# Designing a minibinder for a bacterial DJ-1 family protein

The target is a bacterial protein of the DJ-1 family.

Target sequence: MAKVYVFLADGFEEIEALTVVDLLRRAGVDVTTVSITENNLVHGAHGIDVMADILFKDDLSEADMLVLPGGGLGTRNLLDHEGLKDLLIDYEKKGRYLAAICAAPSILGTHGLLKGKRAICYPGFEDKLTGAVVTNDKVVVDGKIITSKGAGTSIEFSLELIKILCGEEASNQILNGIQYQ

Starting binder sequence: VRDPFEVTDADVEAATDALADPFRGPEENERLARGPGRGRYRPFLDFLRDDLRTTMTHAARRARRAAQ

Folding the sequences together gives this model.
């Protein structure tokens, strides 16, 4: 069973975070939401509050993938969290998956994790993707790095994560089950 | 006396400038939004402003309810 952490900060983008959680759980992925605040109750960018499953802790090294949702304030709060920075660098060193959407790919870029990688982000954030080759696709996969544009590409982003973790057949089953086509 | 739960345009602009770059002020942000590279910098600022207005509005509503 694949294991994924989705990180929530105050100001997180609700569509991006919850679509990943919902679709990956439908696929049988063990998705745990992690609050980087002192509270399990996390305030979304657009006024939807979510109870995270756990608080950030030192022992989060067991997952296959880390996922960073966007949001203006949410991205900044994730970027400023030193524990999360150390975790992202550790996962890259271990060859594990790092996924980010909307403004959140800028977190990976700022921490030096996109050097030489193809990536995408929300329009206007490209200069924060330090060292990346910015492309124009809804979802970009380059090795262990997965990036996407924003709330409007959240389903495609999630389906690609399911394909990586569970295979193409599993991803197609979720696509059909949510009536995407 | 200012309503502590009101989100003004000035509050949103100050938060936008601080979030865009903590070492820049509003004049430099506007210079970049009008100068070379403006095709990406103006949309970047506009995204932050629009997102923060909504975020700050809902935070203020939450704080008002908690104070009642």

All structures and binding effects described here are computed, not measured.

## Candidate 1: Asp21Asn and Thr55Glu

Binder Asp21 has no stable contact with the target, while Thr55, in helix 3, hydrogen-bonds to the backbone of target Ala45. With both mutated, predicted affinity falls. The binder cannot be placed reliably, and the two effects cannot be separated.

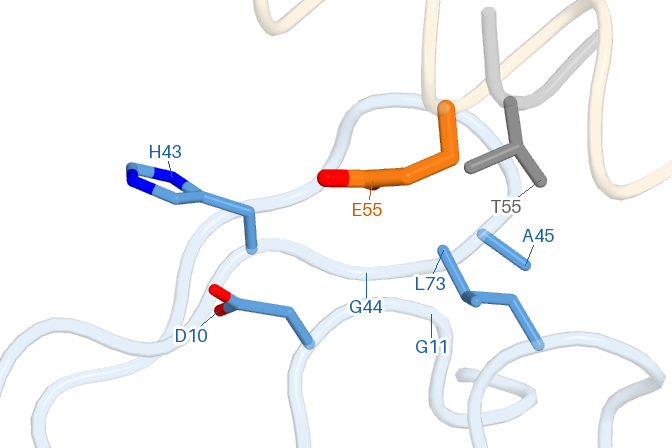
Thr55Glu near target His43, Gly44 and Ala45, with the old side chain gray, the new one orange and target residues blue. Only one of the repeated predictions is pictured each time, with dashes for its possible hydrogen bonds; only those that persist from model to model count as bonds in the text.

## Candidate 2: Arg62Leu

Arg62, in the binder's helix 3, lies against target His43 and hydrogen-bonds to it. Leucine here is expected to reduce affinity. No dependable pose emerges, perhaps because a short, nonpolar side chain cannot supply that bond.

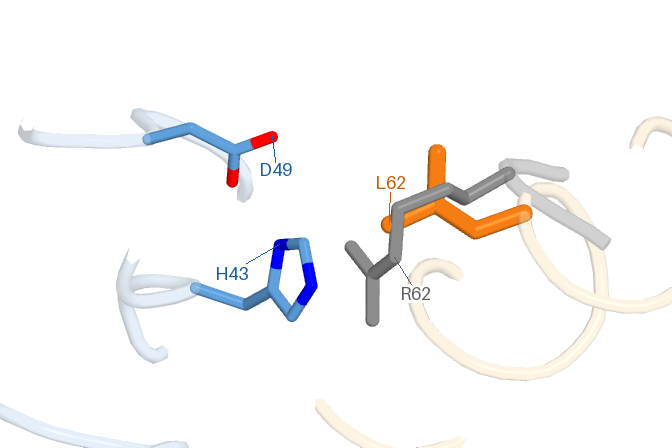
Arg62Leu beside target His43 and Asp49.

## Candidate 3: Arg62Gln

The same partner of target His43 becomes glutamine. The modelled interface deteriorates, and the pose is again uncertain. Glutamine can form hydrogen bonds, so arginine's length or positive charge probably matters too.

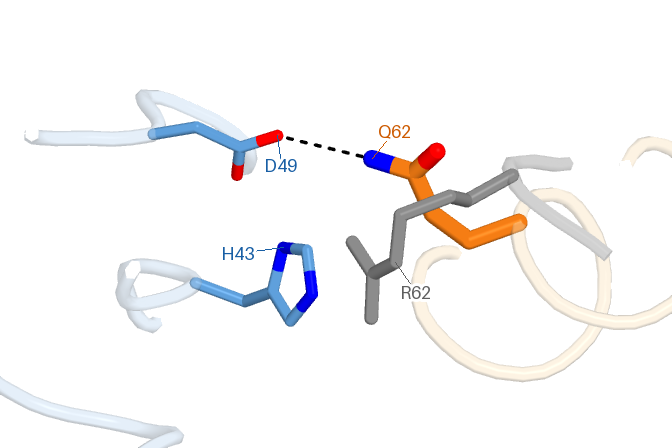
Arg62Gln with target His43 and Asp49.

## Candidate 4: Phe47Leu

Binder Phe47, in helix 3, nestles against target Cys102, Tyr122 and Phe125. Predicted affinity falls with leucine, and no clear binding mode is found. Although hydrophobic, leucine likely covers this aromatic patch less well than a flat ring.

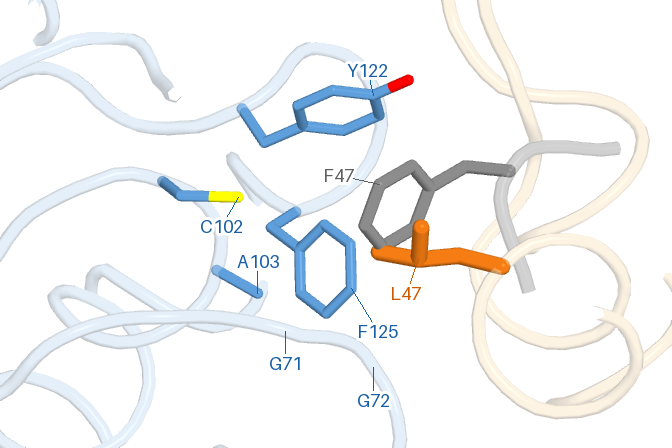
Phe47Leu among target Cys102, Tyr122 and Phe125.

## Candidate 5: Arg40Lys and Asp51Leu

Binder Arg40 forms a salt bridge with target Asp127, and Asp51 hydrogen-bonds to target His46 and the Gly72 backbone. Together, the mutations are expected to reduce affinity. The pose is unresolved. Lysine keeps its charge whereas leucine cannot make side-chain hydrogen bonds, but either could be responsible.

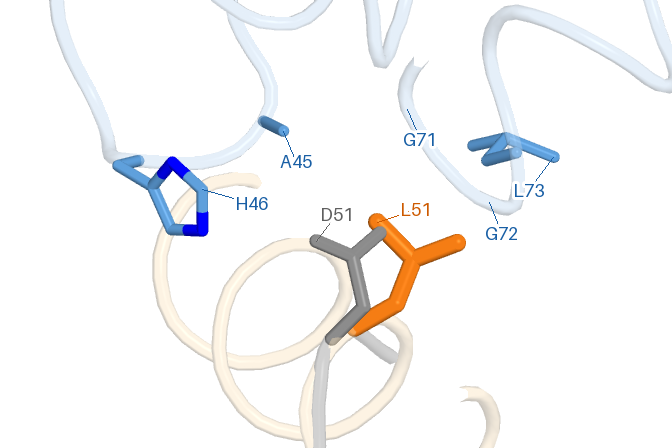
Asp51Leu, overlaid on the earlier design's pose, near target His46 and Gly72.

## Candidate 6: Leu19Asp and Arg62Glu

Leu19, in binder helix 1, touches target Arg76 and bonds to it through the backbone; Arg62 engages target His43. With both made acidic, the modelled interface deteriorates. No trustworthy pose remains. Charge reversal at 62 is a plausible cause, though Asp19 may contribute.

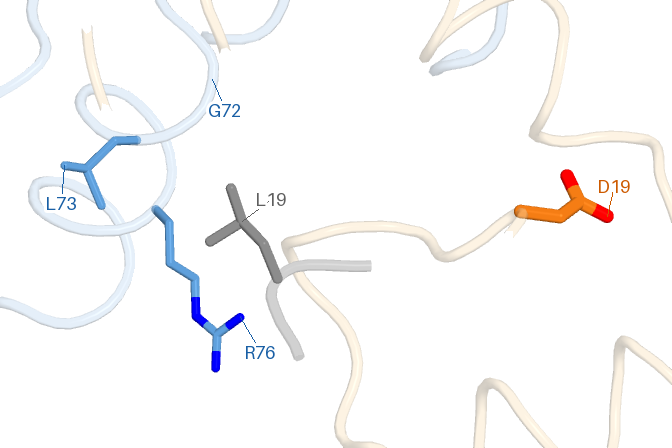
Leu19Asp, overlaid on the earlier design's pose, near target Gly72, Leu73 and Arg76.

## Candidate 7: Arg24Tyr and His58Trp

Binder Arg24, in helix 1, has no lasting target contact, while His58, in helix 3, rests on target His46 and Gly47. Predicted affinity rises, and this candidate becomes the parent sequence.

Tyr24 reaches target Asp127 and Lys128, and Trp58 keeps histidine's partners. Binder Phe23 gains contact with target Phe125 and a backbone hydrogen bond to Lys128, while binder Arg62 gains a salt bridge with target Asp49. The aromatic rings may bury more surface, but neither can be credited alone.

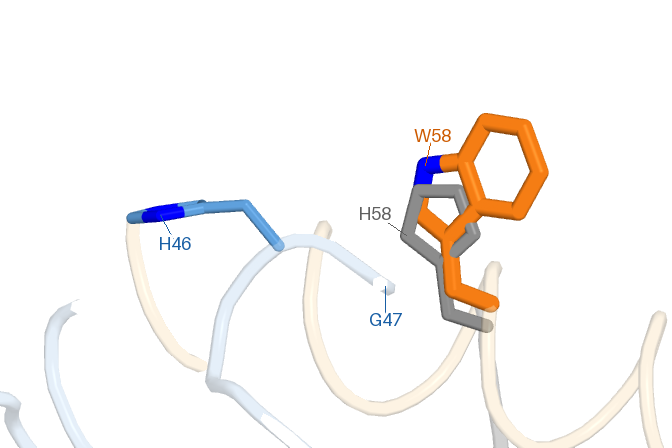
His58Trp against target His46 and Gly47.

## Candidate 8: Pro22Ala

Pro22, in binder helix 1, leans on target Arg76. With alanine the modelled interface improves greatly, and the mutation is carried forward.

Ala22 keeps that contact and adds a backbone hydrogen bond to Arg76. Binder Tyr24 also bonds to the backbone of target Gly124, although Leu19 leaves target Leu73. Removing proline's rigid ring probably lets the backbone settle into a better position.

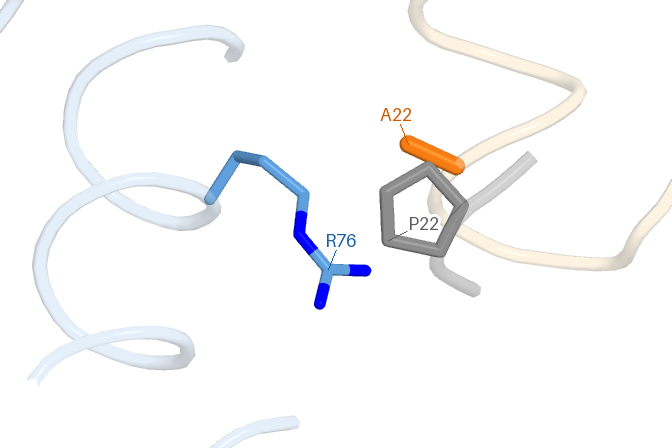
Pro22Ala next to target Arg76.

## Candidate 9: Phe23Lys and Pro43Arg

Binder Phe23 contacts target Thr75, Arg76 and Phe125, with a backbone bond to Lys128. Pro43, in helix 3, touches target Pro123. Predicted affinity falls sharply, and the binder has no reliable placement. Trading a ring for a positive charge near the target's arginine and lysine may be costly, but Arg43 could share the blame.

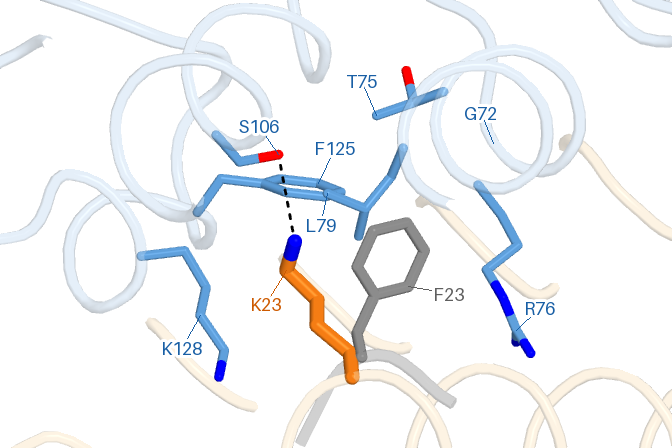
Phe23Lys near target Thr75, Arg76, Phe125 and Lys128.

## Candidate 10: Leu19Gln and Ala22Gly

Binder Leu19 touches target Gly72 and Arg76, and Ala22 both touches and hydrogen-bonds to Arg76. This pair is expected to reduce affinity.

Gln19 retains only Arg76, and Gly22 keeps only the backbone bond. Among other shifts, binder Asp51 exchanges its bond to target His46 for one to the Leu73 backbone, and Tyr24 loses its bond to target Gly124. Reduced packing or glycine's flexibility could explain the result.

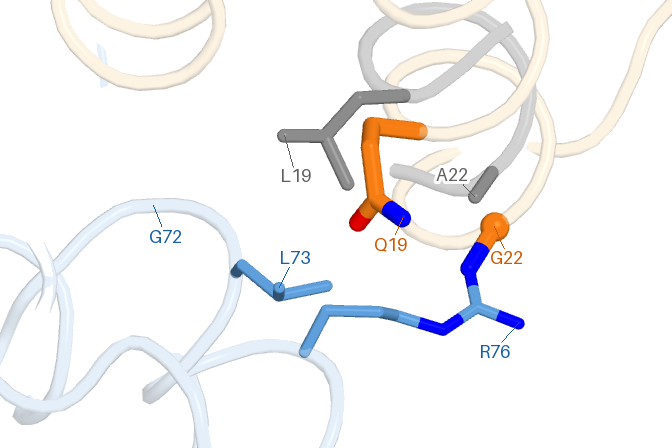
Leu19Gln and Ala22Gly beside target Gly72, Leu73 and Arg76.

## Candidate 11: Phe47Glu

Binder Phe47 now contacts target Gly71, Gly72, Cys102, Tyr122 and Phe125. Glutamate makes the modelled interface deteriorate severely, leaving the pose undetermined. It removes the ring, as leucine does, and probably also forces a charge into nonpolar surroundings.

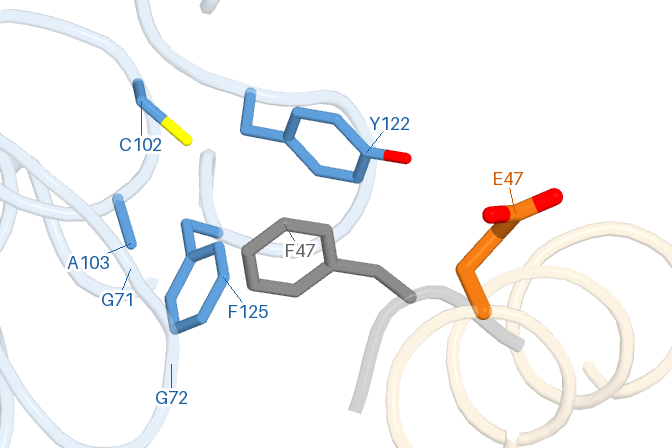
Phe47Glu among target Gly71, Gly72, Cys102, Tyr122 and Phe125.

## Candidate 12: Phe23Trp

Binder Phe23 sits against target Thr75, Arg76 and Phe125 and bonds to Lys128 through its backbone. Tryptophan is expected to enhance affinity, and it joins the parent sequence.

Trp23 preserves these interactions and also presses against Lys128. Its broader ring likely fills the site better, outweighing the loss of binder Leu19's contact with target Gly72 and Tyr24's bond to target Gly124.

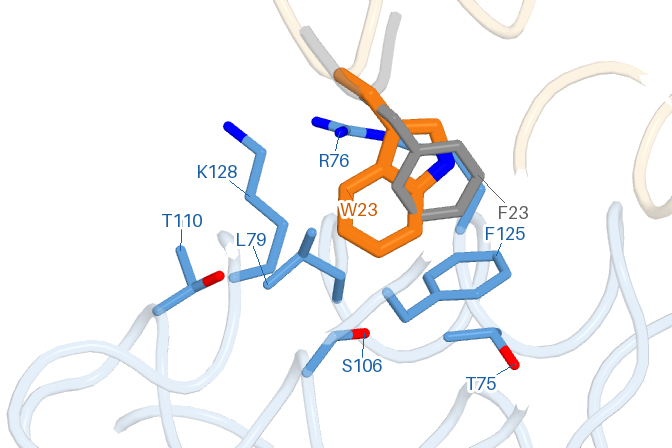
Phe23Trp among target Thr75, Arg76, Phe125 and Lys128.

## Candidate 13: Phe44Ala and Phe47Leu

In binder helix 3, Phe44 covers target Gly124 and Phe125, while Phe47 spans target Gly71, Gly72, Cys102, Ala103, Tyr122 and Phe125. Predicted affinity falls steeply.

Ala44 keeps its neighbours and adds a backbone bond to target Pro123, but Leu47 reaches only Tyr122 and Phe125. Binder residues 55, 58 and 62 also lose contacts, despite gains elsewhere. The smaller side chains may seat the helix poorly; only Phe47Leu has proved unfavorable by itself.

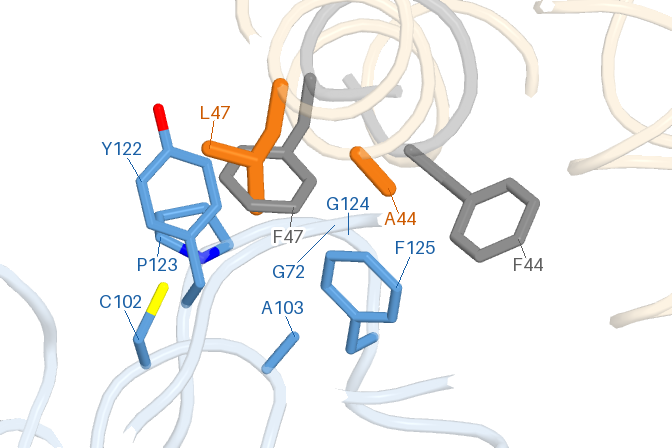
Phe44Ala and Phe47Leu near target Cys102, Tyr122, Gly124 and Phe125.

## Candidate 14: Thr55Glu

Binder Thr55 touches target Ala45 and bonds to its backbone through both main chain and side chain. With glutamate as the only mutation, the modelled interface deteriorates.

Glu55 keeps the contact and the main-chain bond, but the side-chain bond disappears. Binder Leu19 and Leu48 gain contacts with target Leu73 and Gly72, respectively, without compensating. Threonine's hydroxyl can donate a hydrogen bond, which a carboxylate cannot, and this may also bear on candidate 1.

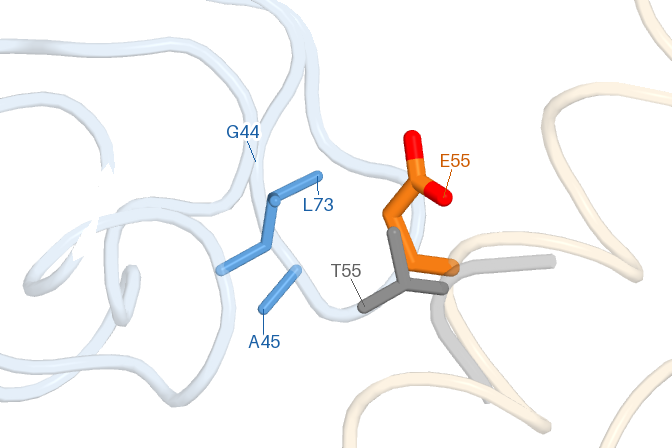
Thr55Glu beside target Gly44, Ala45 and Leu73.

## Candidate 15: Ala22Gln and Thr54Ser

Binder Ala22 touches target Arg76 and makes a backbone bond to it, while Thr54, in helix 3, rests against target His46. Predicted affinity rises, and both mutations enter the parent sequence.

Gln22 maintains alanine's interactions. Ser54 adds a hydrogen bond to His46 as binder Asp51 loses its own, and binder Arg40 regains its salt bridge with target Asp127. This polar rearrangement may help, but the contacts do not single out either mutation.

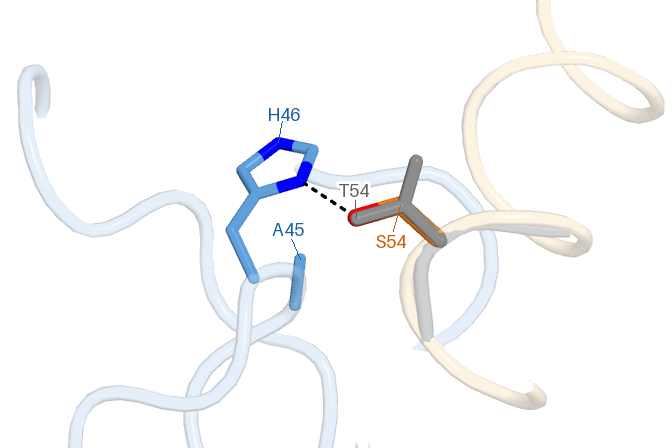
Thr54Ser next to target Ala45 and His46.

## Candidate 16: Asp51Ile and Arg62Gln

Binder Asp51 touches target Gly72 and bonds to its backbone; Arg62 contacts target His43 and pairs with Asp49. These mutations are expected to reduce affinity substantially. No convincing pose is found. Both remove charged groups that the interface appears to use, although only Arg62Gln has been tried alone.

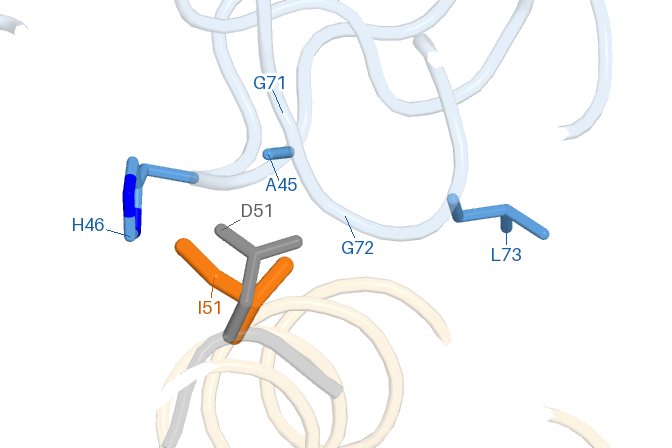
Asp51Ile near target His46, Gly71, Gly72 and Leu73.

## The final design

Candidate 15 is the best overall, with a confidently modelled interface and predicted affinity far above the start. Relative to the starting binder, it carries Pro22Gln, Phe23Trp, Arg24Tyr, Thr54Ser and His58Trp.

Final binder sequence: VRDPFEVTDADVEAATDALADQWYGPEENERLARGPGRGRYRPFLDFLRDDLRSTMTWAARRARRAAQ

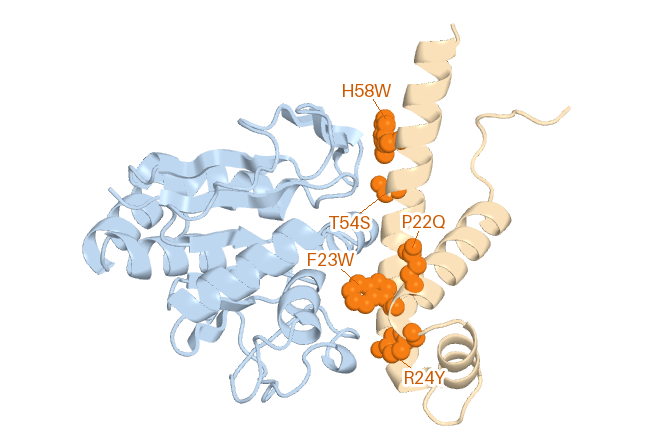
The final complex, with the target pale blue, the binder pale orange and side chains that differ from the start as orange spheres.

## What this target wants from a binder

The predictions favor aromatic side chains around target Phe125. Binder Phe47 extends toward target Cys102 and Tyr122, and Trp23 lies between target Arg76 and Lys128. Binder Phe44, Tyr24 and Trp58 add further ring contacts, though none is tested alone.

Near target Arg76, the models prefer alanine to proline at binder position 22 and also accommodate glutamine, with leucine retained at 19.

Along helix 3, they favor specific polar partners: binder Thr55 for the backbone of target Ala45, and Arg62 for target His43 and Asp49. Paired mutations give less certain support to binder Asp51 at target Gly72, Ser54 at His46 and Arg40 at Asp127.

The predictions argue against leucine or glutamate at binder position 47, glutamate at 55 and uncharged replacements at 62. Lysine at 23, glycine at 22, polar residues at 19, alanine at 44, hydrophobic residues at 51 and glutamate at 62 also look risky, although each appears only alongside another mutation.